Substitutions in a minibinder against an LprI-like protein

The target is the lysozyme inhibitor LprI-like N-terminal domain-containing protein from Pseudomonadota.

Target sequence: MKRSILAAVIAFSVSPVAADSVYDKCIKQSDGTNTAWGQCGGDWLKRADNKLNAAWKKVYGGADGQTKTDLLAEQRLWNSYKESSCNFYANGDWGREGQVLHYPGCRASVIEARTKQLQEYDSFSPGP

Starting binder: MTEAEILQEQKYQLLQRKRQEMRQADPDDPEARRRIRKEYRGRFDIMFDLVDAAVAADKAEAARQ

This is the structural model for those sequences.
Amino acid sequence: MKRSILAAVIAFSVSPVAADSVYDKCIKQSDGTNTAWGQCGGDWLKRADNKLNAAWKKVYGGADGQTKTDLLAEQRLWNSYKESSCNFYANGDWGREGQVLHYPGCRASVIEARTKQLQEYDSFSPGP
Amino acid sequence: MTEAEILQEQKYQLLQRKRQEMRQADPDDPEARRRIRKEYRGRFDIMFDLVDAAVAADKAEAARQ
Repeated sequence: MKRSILAAVIAFSVSPVAADSVYDKCIKQSDGTNTAWGQCGGDWLKRADNKLNAAWKKVYGGADGQTKTDLLAEQRLWNSYKESSCNFYANGDWGREGQVLHYPGCRASVIEARTKQLQEYDSFSPGP
Repeated sequence: MTEAEILQEQKYQLLQRKRQEMRQADPDDPEARRRIRKEYRGRFDIMFDLVDAAVAADKAEAARQ
């Protein structure tokens, strides 16, 4: 039986900032301006936030006692990290590409990764 | 097809070309992706300016209607 060791070699196919088909369509259909591409990124971030909030409600709403306290403390620390994440792309050193493309894609990826963590937490929760 | 539409398509294709080069970059060469990012940053700065100017010109022409 051959081992799937090669499947564990995850080439970073996280291509640039675009892992979202709604975002790609927004970019392609826009007038191409800085503002329009920036709006596409902002819309992606809003959708990522909505999915995070849904995952949070499930795991937090199903928790009680010390688990609920610890989850809330963790989420507050994560939110502080998220608010600082990726800001370097928007600091001017990376040009308009940084501000318009790298920043929203980077932040959306941070939010999407947290959403997966919360969903994994929920999958380990014992039922009622 | 207007000048703005042609430039928008060229800018979109520039993005797709960069994505392809990033996918093909040697994962064992840490400088390969940095060189690609540096090269494309200048190209994007130009294309952002050209598209914005062409769209602004189209809006100015439409306002004279």

All structures and binding outcomes here are computed predictions, and none has been measured.

Q: What happens with I46R, in the binder's second helix?

A: It is predicted to strengthen binding and becomes the incumbent. Neither side chain steadily touches the target, so any benefit seems indirect. Elsewhere, binder K18 gains packing against target E97, and binder R37 against target W94.

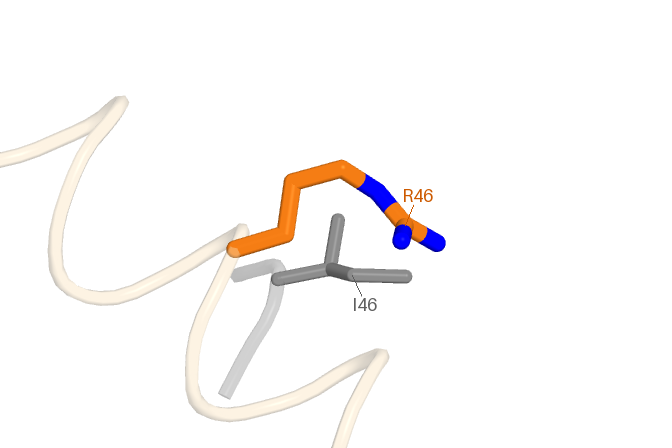
I46R, with no target residue near enough to draw; close-ups show old side chains in gray, new ones in orange and target residues in blue. These views use one predicted model apiece and draw its polar contacts as dashes; the text counts only contacts that most of the models share.

Q: How does K11T/F48M/D49W fare, spanning both helices?

A: It is predicted to be severely damaging, and no reliable pose emerges. In the incumbent, K11 hydrogen-bonds to the target's G32 backbone and lies against its W37. Binder F48 meets target N34, W37, R96 and V100, while binder D49 forms a salt bridge with R96. Losing the lysine's reach, the ring or the negative charge could each be responsible.

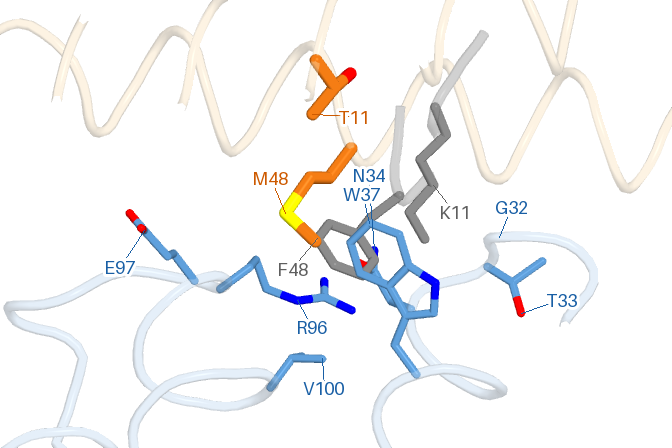
F48M and K11T, with target residues including G32, W37 and R96.

Q: What about L15Q, in the first helix?

A: This is a poorer predicted binder. Glutamine keeps leucine's contact with target W37 and adds target L101, while binder D52 gains a hydrogen bond to target N34. Even so, a polar amide probably suits this hydrophobic patch less well than leucine.

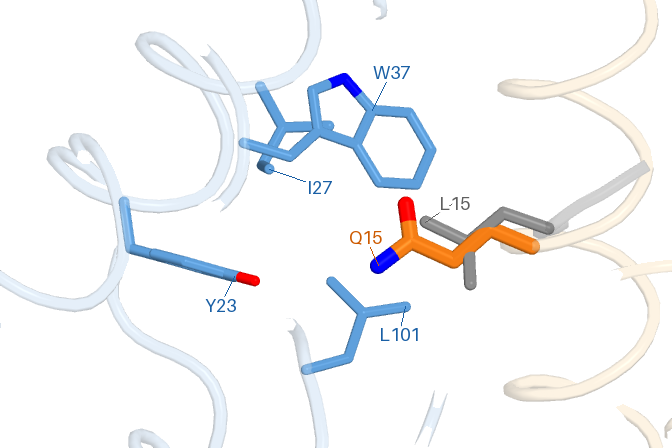
L15Q with target Y23, I27, W37 and L101.

Q: Where does K18D/F48L/V51A lead?

A: It is predicted to destabilize the complex greatly, leaving the binder's placement uncertain. Aspartate puts a like charge where K18 pairs with target E97, leucine removes the broadly contacting F48 ring, and alanine shortens the side chain against target G32. This candidate cannot separate those effects.

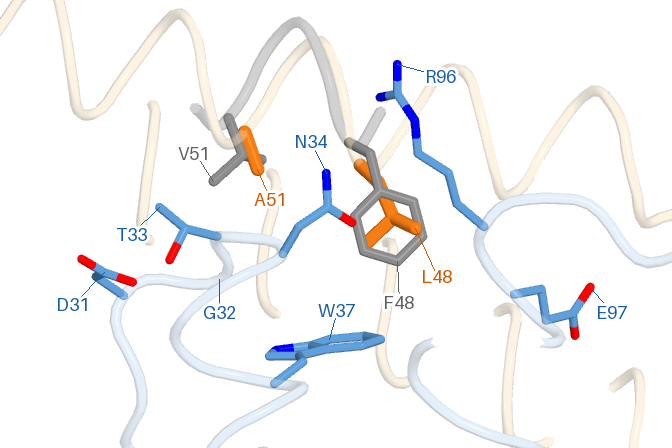
F48L and V51A, with target residues including G32, W37 and E97.

Q: And V51A alone?

A: It is predicted to be tolerated, without advantage, so valine stays. Alanine only grazes target G32, binder Q8 rearranges its contacts, and binder R41 loses its hydrogen bond to the target's D93 backbone. The previous damage therefore probably involves K18D, F48L or both.

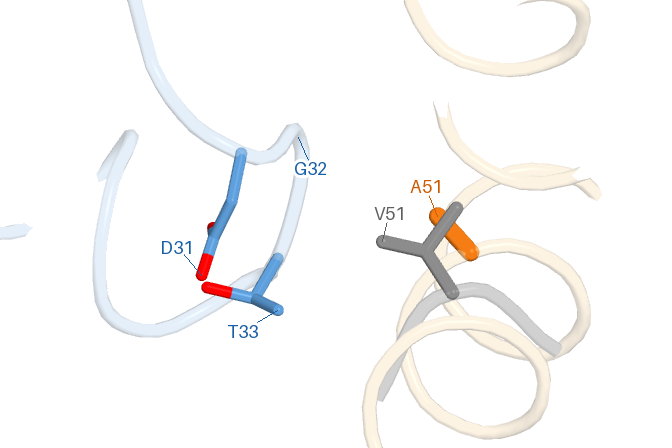
V51A with target D31, G32 and T33.

Q: What does F44L/A57R do in the second helix?

A: The pair is predicted to stabilize the complex and is carried forward. Phenylalanine rests against target E97, whereas leucine scarcely reaches it; position 57 has no steady contact either way. Binder L15 now meets target E97 and L101, although the salt bridge from binder R19 to target D24 disappears. A smaller residue 44 may let the helices settle differently, but neither substitution is tested alone.

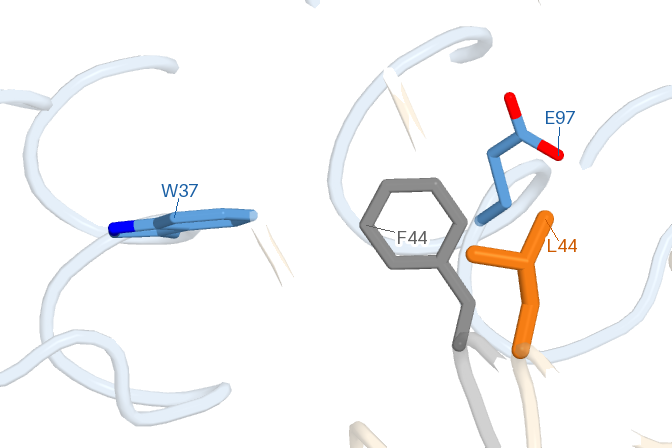
F44L with target W37 and E97.

Q: How does K11G/L44N compare with this incumbent?

A: It is a far poorer predicted binder, with no dependable pose. Glycine removes the side chain that reaches target G32 and W37 and may loosen the first helix. Asparagine, also a weak helix former, replaces the leucine near target E97. Either could contribute.

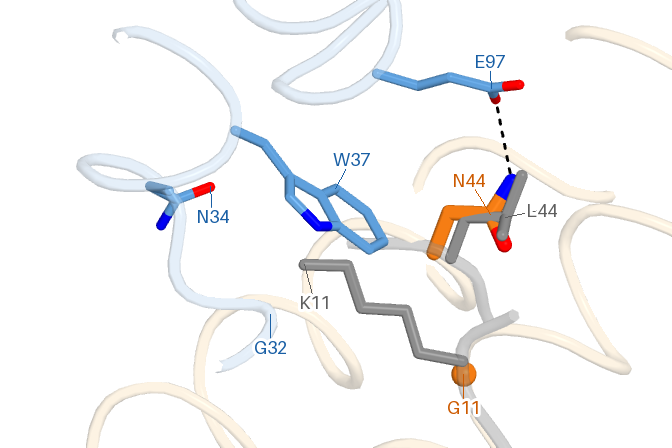
K11G/L44N with target G32, N34, W37 and E97.

Q: Suppose the second helix carries D45F/D49V/V55T?

A: Binding is predicted to weaken sharply, and the binder cannot be placed with confidence. In the incumbent, both aspartates form salt bridges with target R96, which hydrophobic replacements cannot do. That is a plausible cause, although threonine also adds polarity where V55 rests against target D31 and T33.

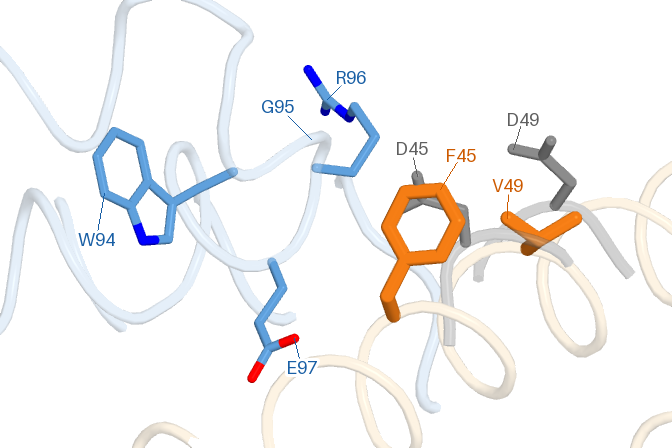
D45F and D49V with target W94, G95, R96 and E97.

Q: What follows from A4G/Y12V/M22L, in the first helix?

A: This candidate is predicted to be advantageous and becomes the incumbent. Y12 merely brushes target K28, whereas valine sits against target F12 and W37. Binder Q16 also reaches F12, and binder R19 hydrogen-bonds to the target's S13 backbone. Positions 4 and 22 make no steady contact before or after, so valine's hydrophobic fit is an appealing explanation, though it is not isolated.

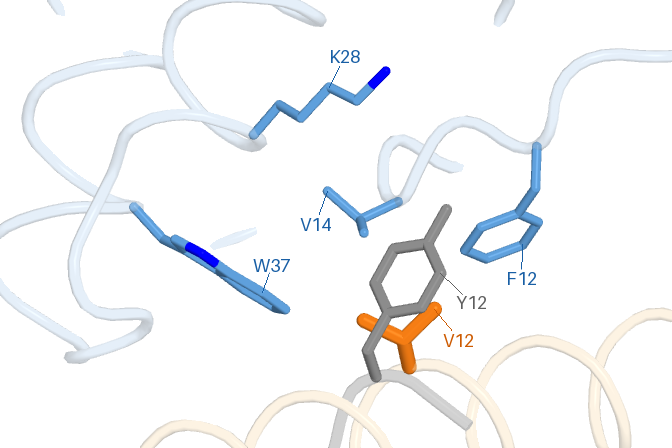
Y12V with target F12, V14, K28 and W37.

Q: Does R37L, in the second helix, make a difference?

A: Predicted binding is about the same, and arginine stays. Leucine gives up the packing against target W94, which suggests that this particular contact is dispensable.

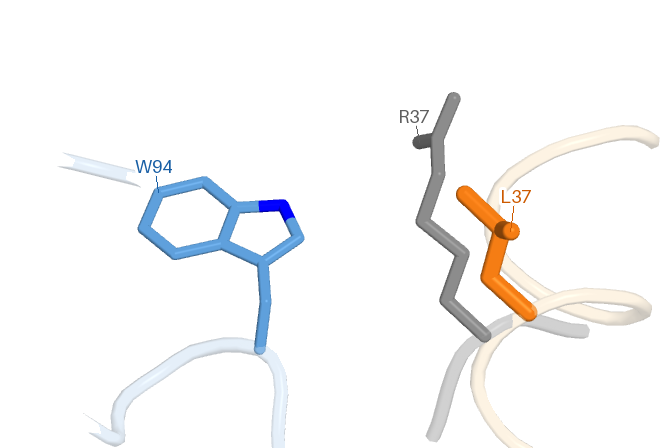
R37L with target W94.

Q: What of K11F/D49Q?

A: It is predicted to be highly damaging, and yields no trustworthy pose. Phenylalanine cannot supply lysine's hydrogen bond to target G32, and glutamine lacks the charge that pairs with target R96. Every candidate altering K11 or D49 has fared badly, but always with other substitutions present.

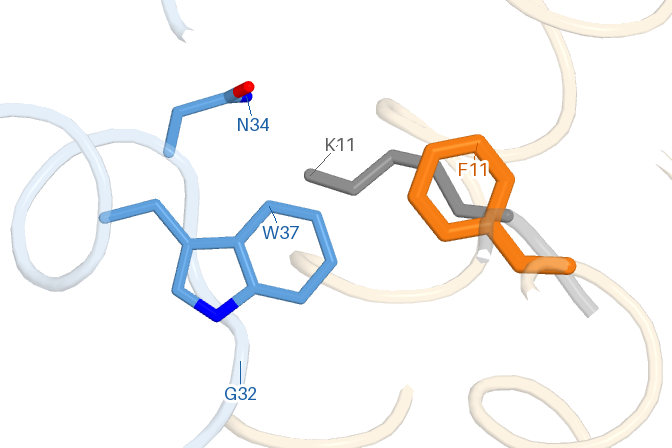
K11F with target G32, N34 and W37.

Q: How does the first helix respond to Q8T?

A: The result is a better predicted binder, which takes over as incumbent. Threonine touches target G32 just as glutamine does, and binder V12 loses contact with target F12. These contacts do not explain the gain.

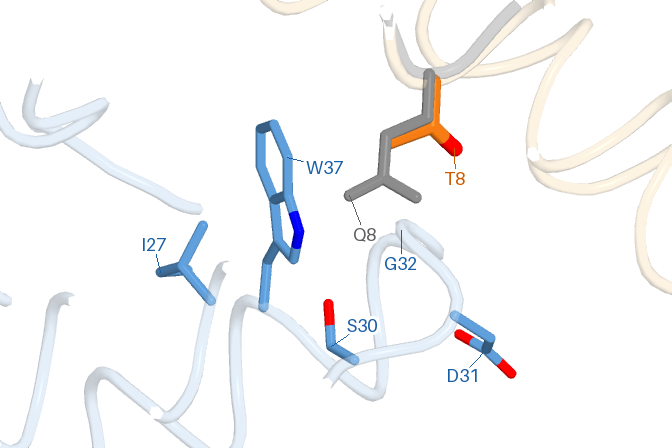
Q8T with target I27, S30, D31, G32 and W37.

Q: What if L44I moves the side chain's branch point?

A: The substitution is predicted to be neutral, so leucine remains. Isoleucine meets target E97 more fully, and binder V12 picks up target V14, but the added packing apparently counts for little.

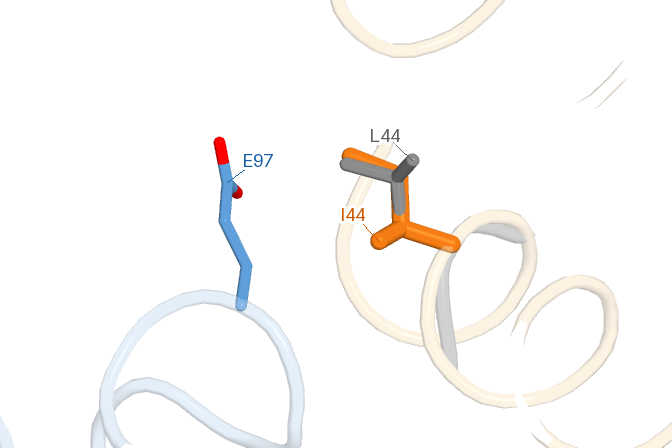
L44I with target E97.

Q: What does K59P do, late in the second helix?

A: It is predicted to destabilize the complex and is set aside. The salt bridge to target D31 vanishes, as does binder V55's packing there, and proline makes no steady contact. Binder Q65 reaches D31 instead, but probably cannot offset the lost charge and proline's tendency to break helices.

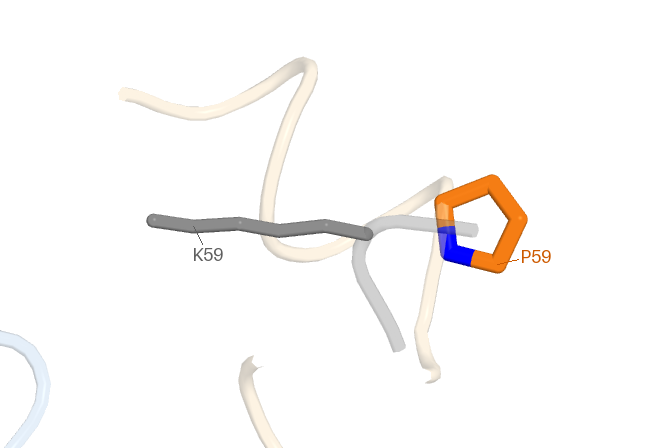
K59P, with the old binder overlaid on the new pose and no target residue near enough to draw.

Q: How does K18R fare, in the first helix?

A: It is predicted to weaken binding, so lysine stays. The salt bridge to target E97 survives, while binder R19 gains a hydrogen bond to the target's S15 backbone and binder R37 leaves target W94. Arginine's bulk may shift the fit, but the contacts give no clear cause.

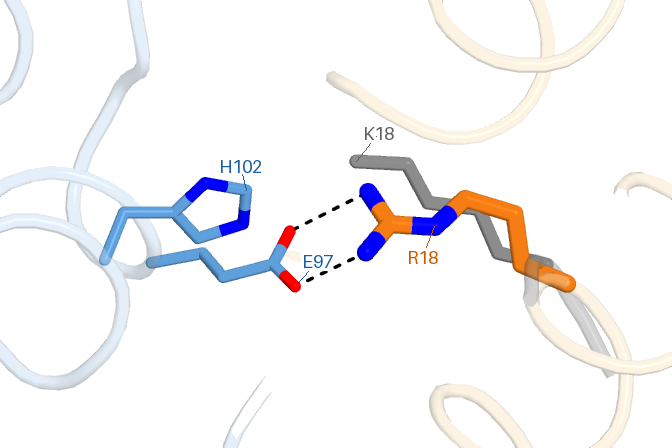
K18R with target E97 and H102.

Q: And Q16E, nearby?

A: It is predicted to be tolerated, with no gain, and is not kept. Glutamate loses glutamine's contact with target F12, which seems to contribute little.

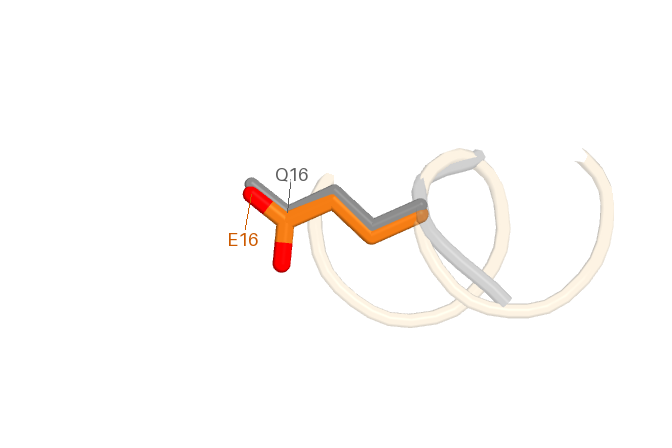
Q16E, with the old binder overlaid on the new pose and no target residue near enough to draw.

The best design carries A4G/Q8T/Y12V/M22L/F44L/I46R/A57R. It is a far better predicted binder than the start, with a confidently modelled interface.

Final binder: MTEGEILTEQKVQLLQRKRQELRQADPDDPEARRRIRKEYRGRLDRMFDLVDAAVARDKAEAARQ

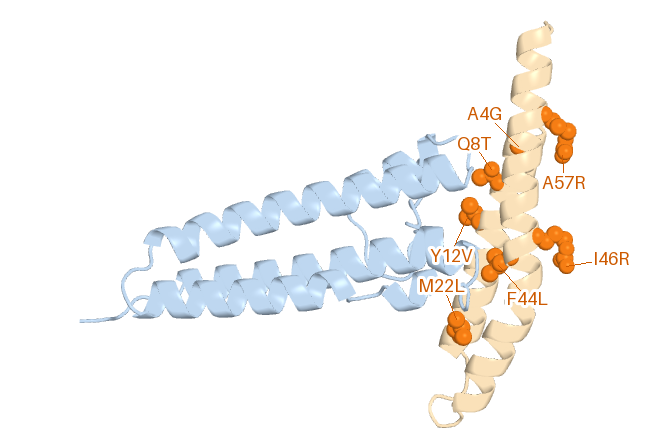
The final complex, with the target pale blue, the binder pale orange and side chains that differ from the start as orange spheres.

The predictions favor a binder that covers target W37 with nonpolar surface, supplied by V12, L15, the F48 ring and the stem of K11. Around this patch they favor complementary charges: binder K18 and R19 at target E97, binder D45 and D49 at target R96, and binder K59 at target D31. Binder K11, R41 and D52 add hydrogen bonds to the target's backbone.

Single substitutions support threonine at binder position 8, leucine at 15 and lysine at 18, while the case for K11, D45, F48 and D49 rests on combined changes. Positions 16, 37, 44 and 51 allow some latitude. The predictions argue against a polar amide at 15, arginine at 18, proline at 59, and combinations that strip away K11, the F48 ring or the acids facing target R96.